The target is a bacterial esterase: MPLIHADFFSQALQLCVEVDVILPLRPWKGTGTRDDSRHPTLYLLHGLSDDHTIWQRRTSIERYVEEYDLAVVMPAVHRSFYTDMKAGYRYWTYVSEELPYVMRSLFPLSDKREDNFVAGLSMGGYGSFKLALSHPERFAAAASFSGALHMALAYQDPTPEWQAELNRIFGSLDEYQGSANDLFALAEQAKASGKPLPTLYAWCGTEDFLLPANHLFRDHAEKLGLPLTYREGPGDHSWKYWDEQIQVFLQMLPLKKLA

The starting nanobody, numbered sequentially like the target, is: QVQLVESGGGLAQAGGSLRLSCAASGRTTDSYASAWFRQPPGKEREFVAAGPGSGKSAYYADSVKGRFTISRDNAKNTVYLQMNSLKPEDTAVYYCAAFTLARWFSGDGIMYWGQGTQVTVSS

Structure prediction before any mutation:
Amino acid sequence: MPLIHADFFSQALQLCVEVDVILPLRPWKGTGTRDDSRHPTLYLLHGLSDDHTIWQRRTSIERYVEEYDLAVVMPAVHRSFYTDMKAGYRYWTYVSEELPYVMRSLFPLSDKREDNFVAGLSMGGYGSFKLALSHPERFAAAASFSGALHMALAYQDPTPEWQAELNRIFGSLDEYQGSANDLFALAEQAKASGKPLPTLYAWCGTEDFLLPANHLFRDHAEKLGLPLTYREGPGDHSWKYWDEQIQVFLQMLPLKKLA
Amino acid sequence: QVQLVESGGGLAQAGGSLRLSCAASGRTTDSYASAWFRQPPGKEREFVAAGPGSGKSAYYADSVKGRFTISRDNAKNTVYLQMNSLKPEDTAVYYCAAFTLARWFSGDGIMYWGQGTQVTVSS
Repeated sequence: MPLIHADFFSQALQLCVEVDVILPLRPWKGTGTRDDSRHPTLYLLHGLSDDHTIWQRRTSIERYVEEYDLAVVMPAVHRSFYTDMKAGYRYWTYVSEELPYVMRSLFPLSDKREDNFVAGLSMGGYGSFKLALSHPERFAAAASFSGALHMALAYQDPTPEWQAELNRIFGSLDEYQGSANDLFALAEQAKASGKPLPTLYAWCGTEDFLLPANHLFRDHAEKLGLPLTYREGPGDHSWKYWDEQIQVFLQMLPLKKLA
Repeated sequence: QVQLVESGGGLAQAGGSLRLSCAASGRTTDSYASAWFRQPPGKEREFVAAGPGSGKSAYYADSVKGRFTISRDNAKNTVYLQMNSLKPEDTAVYYCAAFTLARWFSGDGIMYWGQGTQVTVSS
């Protein structure tokens, strides 16, 4: 199972960036010069305090995918919430446009909608649904594990430091609401577009501080008729549950065994 | 640790009112947000209201918007849910919850739950 640590200069960010990539590789049979397959791809997104390494450090993701024809791309976006930040760098442009271009240029990855998936936890759950709802024509399925699905709640009684960070990422609450960063607005737009919608899976622990956000988004998605499967169970905001939930999501995908 | 104790539940007639209280005790240095959830008979737990923050608006489930009001008395460290124009569908066990807002910054927040208080609305 190839594991690739890639460093490259991002034009969108004007920064060197890091990405970890798990690639499927069929065993060499003693003949042949290359495998021309284009692989289905999971973009696997980290949370607020994490980086591109965290899914490998906290889970057995490499072992979970080793038998399947599936590539896994794990980028780093720091604390950007996957946005073109109001006062910062263009991490949305990076993750939504440049990253797939670079990954497909460097590696044999499929660009077909049915072969592209996204998942993440916390901030990465927000990023996952932002990608899927902004570009329903690009992803077949998306998962959010304890996702930050209602960011307007984050504006209630913030510390001065948190308010300053929200301002750098999203701006004021008025600037956030209804914007391209507001998952509730994106859900409405995706439904109204008439495009085929990605399958959405959301999970949240019942002791997780993001439970109100997940309930509010679920109820909104249900009113709109989005294809959301929502589940919850005992658990706090910790990797134990996200390690379990990535395995649940992989079982929902139309993955083929690596021959 | 934060401990939450709900009170004020009971029997009401349709169209009536109840006021639930949630007294918080324990840690006093962290800023926290408050929420109310409910579990109707034979159904999953559902969100009711979150907030208010200091001078900020609250968020409500569509089924209760305009009828229920969440409020806070910081001097008493108590959160309230004023329930007006009650309907039989409001029958549920109501849970108070608290979660620390500072944990948004660190990304490791915890939600604390009360024991629940029964609300029954007869037609």

All structures and binding outcomes here are computed predictions, not measurements.

## Round 1

Binder Ala50 in CDR2 grazes target Leu153 and Gln156, while the backbone of CDR3 Gly107 hydrogen-bonds to target His237. What does A50P+G107D do?

Result: It is predicted to diminish binding sharply. Pro50 only brushes Gln156, Asp107 loses the His237 bond, and binder Ser57 loses its bond to Gln156. Either mutation could be restricting the backbone.

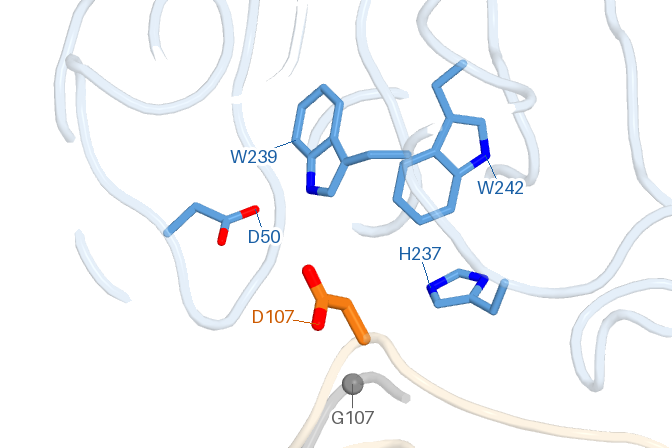
G107D near target Asp50, His237 and Trp239, with the old side chain gray, the new one orange and target residues blue. Each close-up shows one of several predicted models, with close polar atoms joined by dashes; some don't hold up in repeat predictions, and the text doesn't count them.

## Round 2

CDR2 Lys56 has no lasting contact, and CDR3 Gly109 lightly touches target Phe209 and His237. How does K56L+G109F compare with the parent sequence, still the starting design?

Result: It is a far poorer predicted binder and cannot be placed reliably on the target. A phenyl ring may not fit where glycine sat, although K56L could contribute.

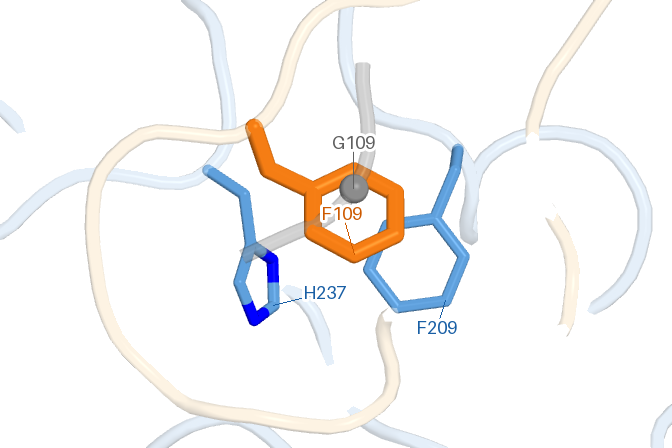
G109F beside target Phe209 and His237.

## Round 3

In CDR2, the Ser57 backbone bonds to target Gln156, and Tyr59 rests against target His150, Leu153 and Leu216. What follows from S57R+Y59L?

Result: The variant scores below the parent sequence. Arg57 keeps the bond and adds one to the Tyr155 backbone, but Leu59 misses Leu216. Leucine may cover this largely nonpolar patch less well than tyrosine's broad ring.

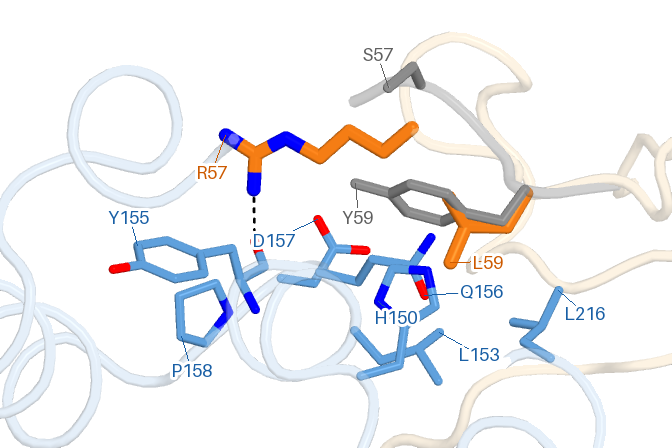
S57R+Y59L with target His150, Leu153, Tyr155, Gln156 and Leu216.

## Round 4

Binder Tyr59 covers that same patch, and CDR3 Leu101 lies against target Gln156 and Asp157. How does Y59H+L101W fare?

Result: The pair is predicted to be deleterious. His59 retains only Leu153. Trp101 meets target Leu153, Ala154 and Phe209, while binder Trp104 loses Ala154, suggesting that the tryptophans compete for space.

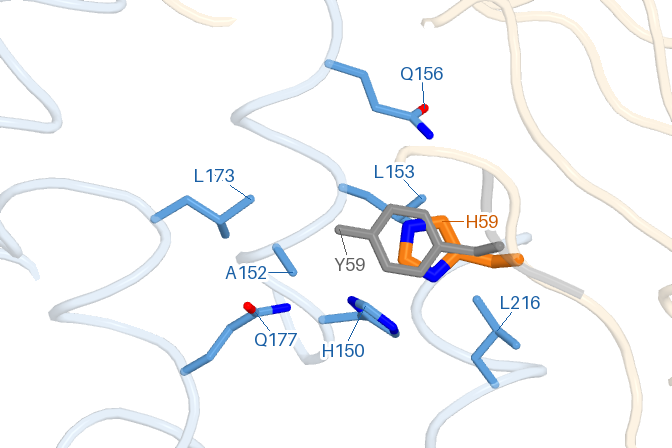
Y59H near target His150, Leu153 and Leu216.

## Round 5

CDR1 Ser31 skims target Asp157, and CDR2 Gly51 skims Gln156. CDR3 Phe105 leans on target Glu161 and Trp162, its backbone bonding to Arg79. What is the effect of S31V+G51Q+F105M?

Result: Predicted binding falls steeply, and no dependable binding arrangement emerges. Without contacts to inspect, the cause remains open.

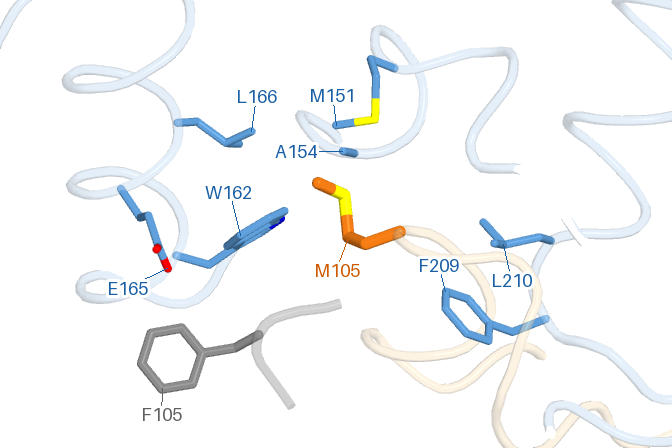
F105M, laid onto the earlier design's pose, near target Trp162, Glu165 and Phe209.

## Round 6

Binder Ser57 still bonds to target Gln156, with Tyr59 against target His150, Leu153 and Leu216. What happens with S57N+Y59D?

Result: It scores far below the parent sequence. Asn57 keeps the bond and reaches Leu173, while Asp59 hydrogen-bonds to His150 and still meets both leucines. Burying a charge against those leucines probably costs more than the bond returns.

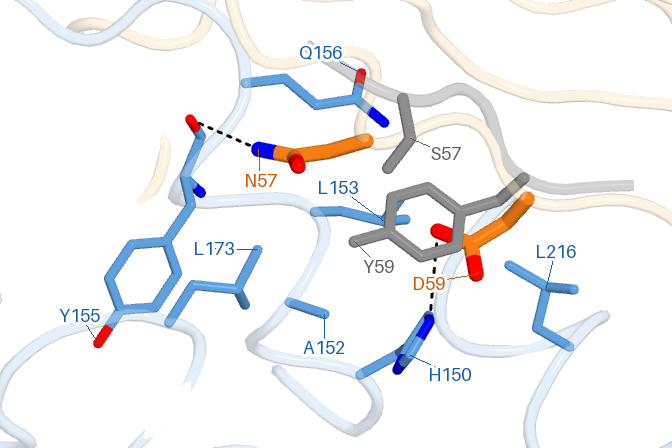
S57N+Y59D with target His150, Leu153, Gln156, Leu173 and Leu216.

## Round 7

In CDR2, Ala50 just reaches target Leu153 and Gln156, and Ser54 makes a backbone hydrogen bond with target Asp157. What does A50L+S54A do?

Result: It is predicted to boost binding and becomes the parent sequence. Leu50 settles against Leu153, while Ala54 contacts Gln156 and Pro158 and bonds backbone to backbone with Gln156. Added nonpolar contact at either position could explain the gain.

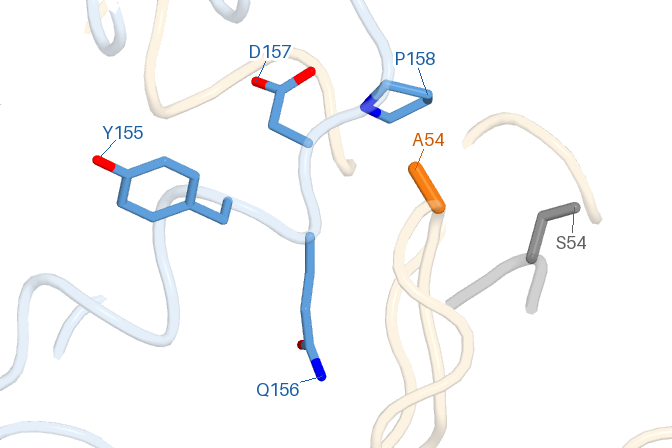
S54A beside target Gln156, Asp157 and Pro158.

## Round 8

CDR3 Trp104 nestles among target Ala148, Met151, Ala154, Asp157, Trp162, Phe209 and Leu210, with neighboring Phe105 against target Glu161 and Trp162. How does W104I+F105G compare?

Result: It is a poorer predicted binder. Ile104 keeps part of the pocket, reaches Phe81 and makes backbone bonds to Ser122 and His237, but Gly105 leaves Glu161 and Trp162. The new bonds apparently cannot replace the lost aromatic surface.

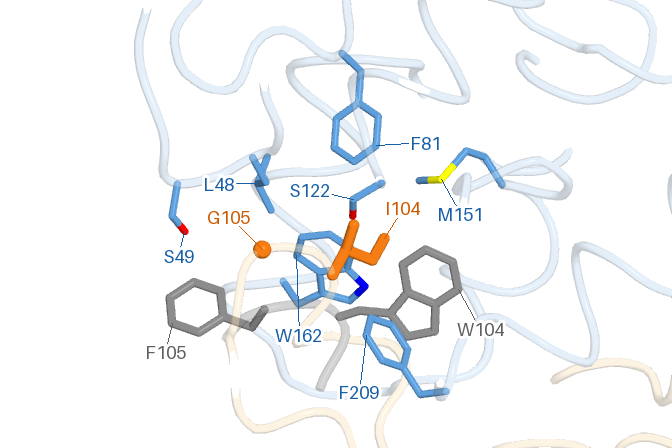
W104I+F105G among target Phe81, Ser122, Met151, Trp162 and Phe209.

## Round 9

CDR2 Leu50 contacts target Leu153, and CDR3 Gly109 sits lightly by target Glu207, Phe209 and His237. What comes of L50G+G109A?

Result: The pair is predicted to be strongly deleterious. Gly50 loses contact, Ala109 presses on Phe209, and the nanobody shifts, separating its Tyr59 from target His150 and its Met111 from target Pro212. A gap at position 50, crowding at 109, or both may be responsible.

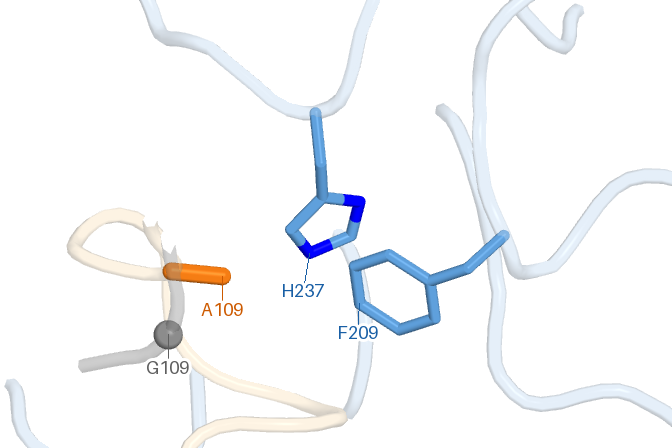
G109A near target Phe209 and His237, with the old binder laid onto the new pose.

## Round 10

CDR2 Gly53 brushes target Gln156, and CDR3 Ile110 brushes target Glu207. Binder Met111 bonds backbone to backbone with Glu207 and lies against it, Leu211 and Pro212. How does G53A+I110K+M111L fare?

Result: It scores above the parent sequence and replaces it. Ala53 gains a backbone bond to Gln156, Lys110 meets Asp236, and Leu111 preserves methionine's contacts. Binder Gly109 gains a backbone bond with target Phe209, although binder Ala54 loses its contacts. Lysine may suit the acidic surroundings, but no mutation can be credited alone.

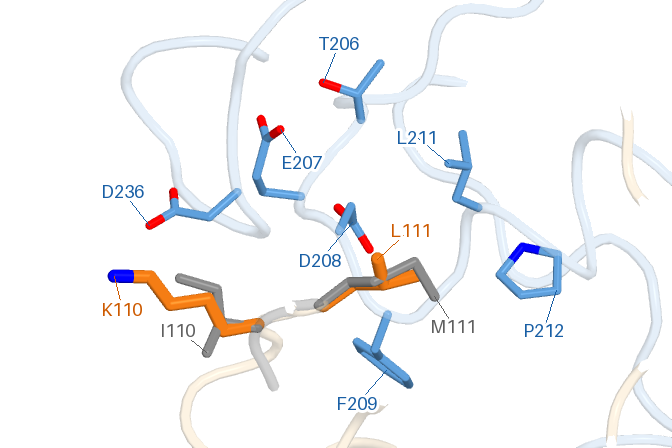
I110K+M111L with target Glu207, Leu211, Pro212 and Asp236.

## Round 11

CDR2 Ala54 now makes no persistent contact, and CDR3 Arg103 only skims target Asp157. What is the effect of A54S+R103S?

Result: This better predicted binder becomes the parent sequence. The restored Ser54 stays clear of the target, while Ser103 contacts Phe209. Binder Phe105 gains backbone bonds to target Arg79 and Asp157 and touches Thr159, though binder Ala53 loses its bond. Removing the long arginine may let CDR3 settle more closely.

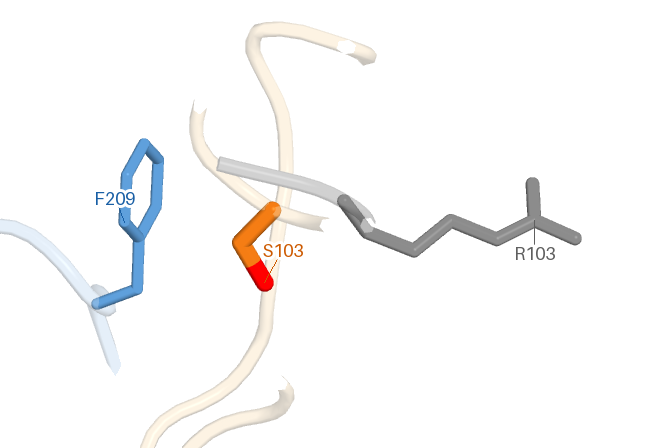
R103S beside target Phe209.

## Round 12

In CDR3, Trp104 sits among target Leu153, Ala154, Asp157, Trp162, Phe209 and Leu210. Binder Phe105 covers target Thr159, Glu161 and Trp162, and binder Asp108 touches target His237. What does W104L+F105A+D108G do?

Result: It is predicted to diminish binding. Leu104 reaches only Met151, Trp162 and Phe209, Ala105 keeps only Trp162, and Gly108 makes glancing contacts. Binder Gly107 and Gly109 also lose their backbone bonds. Smaller side chains probably leave the site underfilled.

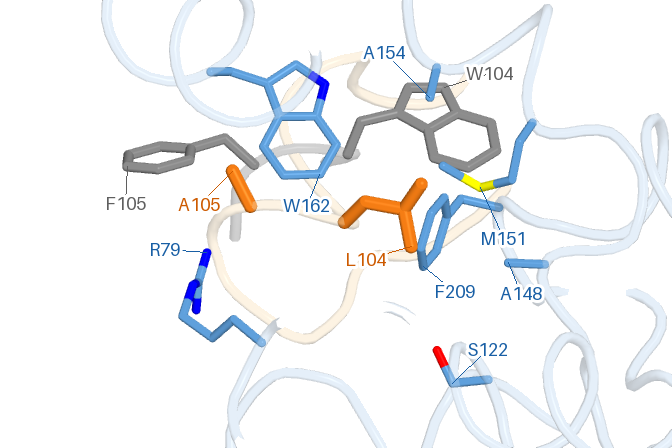
W104L+F105A near target Arg79, Met151, Trp162 and Phe209.

## Round 13

CDR3 Ser103 touches target Phe209. Binder Phe105 covers target Thr159, Glu161 and Trp162, with backbone bonds to Arg79 and Asp157. How does S103A+F105M compare?

Result: The pair is predicted to be roughly neutral, and the parent sequence stays. Ala103 keeps Phe209, and Met105 keeps Arg79, Glu161 and Trp162. Methionine seems long enough to stand in for the ring, which hints that the drop in round 5 owes more to S31V or G51Q, though the background differs.

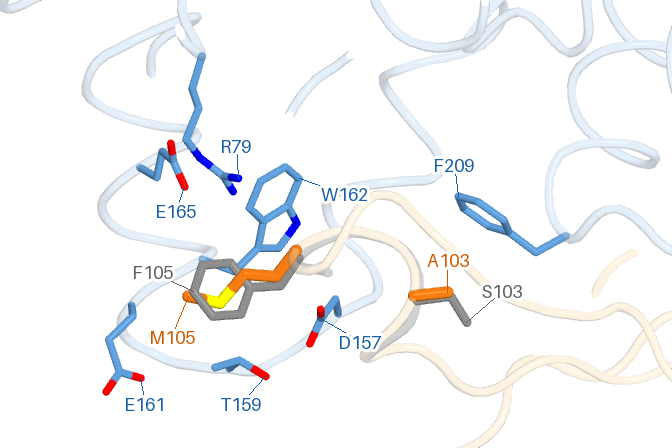
S103A+F105M with target Arg79, Glu161, Trp162 and Phe209.

## Round 14

Binder Phe105 holds those same contacts, while CDR3 Leu111 bonds to the target Glu207 backbone and rests on Glu207 and Leu211. What follows from F105L+L111V?

Result: The variant scores far below the parent sequence. Leu105 retains only Trp162 and loses its backbone bonds. Val111 keeps its bond but trades Leu211 for Asp208. Both side chains may be too short to cover what their predecessors did.

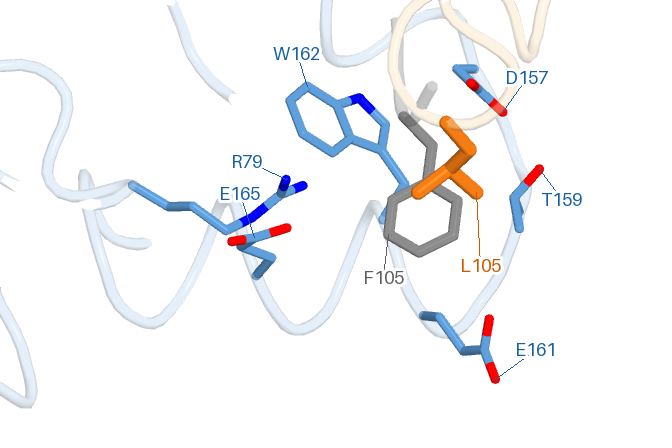
F105L near target Arg79, Asp157, Glu161 and Trp162.

## Round 15

In CDR3, Phe99 lies against target Phe209, and Gly109 bonds to that residue's backbone. What happens with F99M+G109D?

Result: Predicted binding drops sharply. Met99 contacts Phe209 and Pro212. Asp109 presses on Phe209 and His237 without the backbone bond, and binder Ser103 loses Phe209. As in rounds 2 and 9, a side chain at 109 may crowd the loop, although each case includes another mutation.

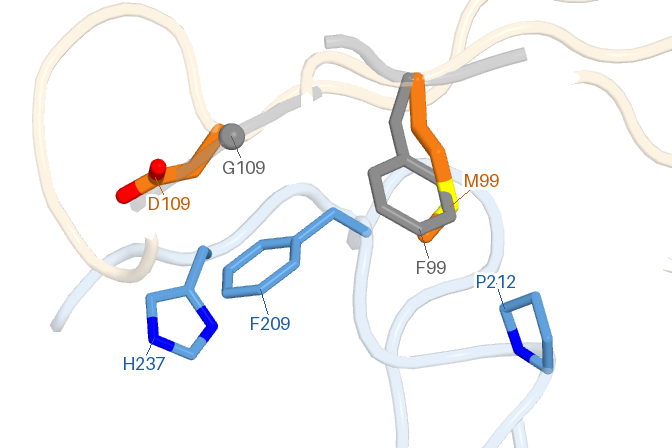
F99M+G109D with target Phe209, Pro212 and His237.

## Round 16

CDR3 Asp108 touches target His237, and Leu111 lies on target Glu207 and Leu211. How does D108L+L111R fare?

Result: It is a much poorer predicted binder. Leu108 loses contact. Arg111 forms a salt bridge with Glu207 and bonds to the backbone of Thr206, Glu207 and Asp208, but leaves Leu211. These polar gains may not repay the desolvation of arginine and the lost contacts at both positions.

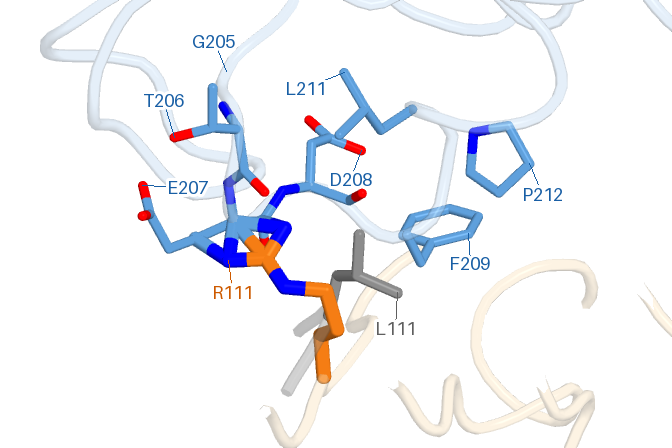
L111R near target Thr206, Glu207, Asp208 and Leu211.

## Round 17

CDR3 Trp104 fills the pocket around target Trp162 and Phe209, with Phe105 alongside on target Thr159, Glu161 and Trp162. What does W104M+F105A do?

Result: It is predicted to be deleterious. Met104 keeps Ala154, Trp162 and Phe209 but loses Leu153, Asp157 and Leu210, while Ala105 retains only Trp162. Lost bulk is again the likely cause, though the two positions cannot be separated.

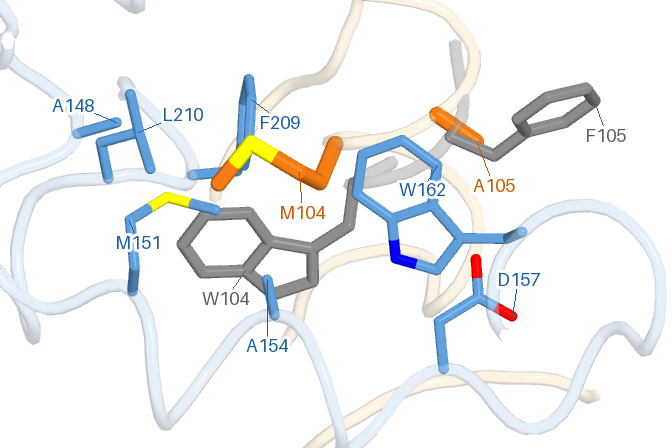
W104M+F105A among target Ala154, Asp157, Trp162, Phe209 and Leu210.

## The final design

The best design comes from round 11. It carries A50L+G53A+R103S+I110K+M111L, has a confidently modelled interface and is a far better predicted binder than the start.

Its sequence is: QVQLVESGGGLAQAGGSLRLSCAASGRTTDSYASAWFRQPPGKEREFVALGPASGKSAYYADSVKGRFTISRDNAKNTVYLQMNSLKPEDTAVYYCAAFTLASWFSGDGKLYWGQGTQVTVSS

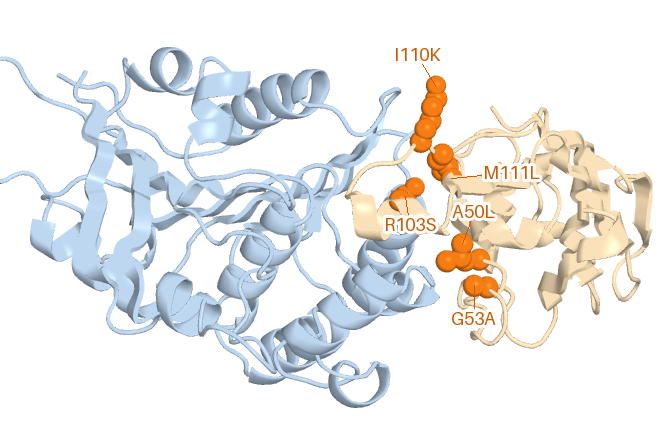
The final complex, with the target pale blue, the binder pale orange and side chains that differ from the start as orange spheres.

## What the target favors

Because the mutations come in groups, preferences at single positions are inferences. The predictions favor large side chains at the center of CDR3: Trp104 in the pocket lined by target Leu153, Ala154, Trp162, Phe209 and Leu210, and phenylalanine, or possibly methionine, at 105 against target Glu161 and Trp162. Around them, they favor a small residue at 103 and glycines at 107 and 109, whose backbones bond to target His237 and Phe209. Leucine or methionine suits 111, within reach of target Leu211, and lysine at 110 fits beside the target's acidic residues.

In CDR2, the predictions favor Leu50 and Tyr59 against target Leu153, with the Ser57 backbone bonded to target Gln156. The unmutated framework completes the interface: binder Phe37, Phe47 and Trp113 cover the target helix bearing Leu211, Pro212, His215 and Leu216, and binder Asp62 forms a salt bridge with target Lys223.

The predictions argue against shrinking 104 and 105 together, replacing Tyr59, adding side chains at 107 or 109, and trading nonpolar contact for charge at 59 or 111, even when that brings new hydrogen bonds.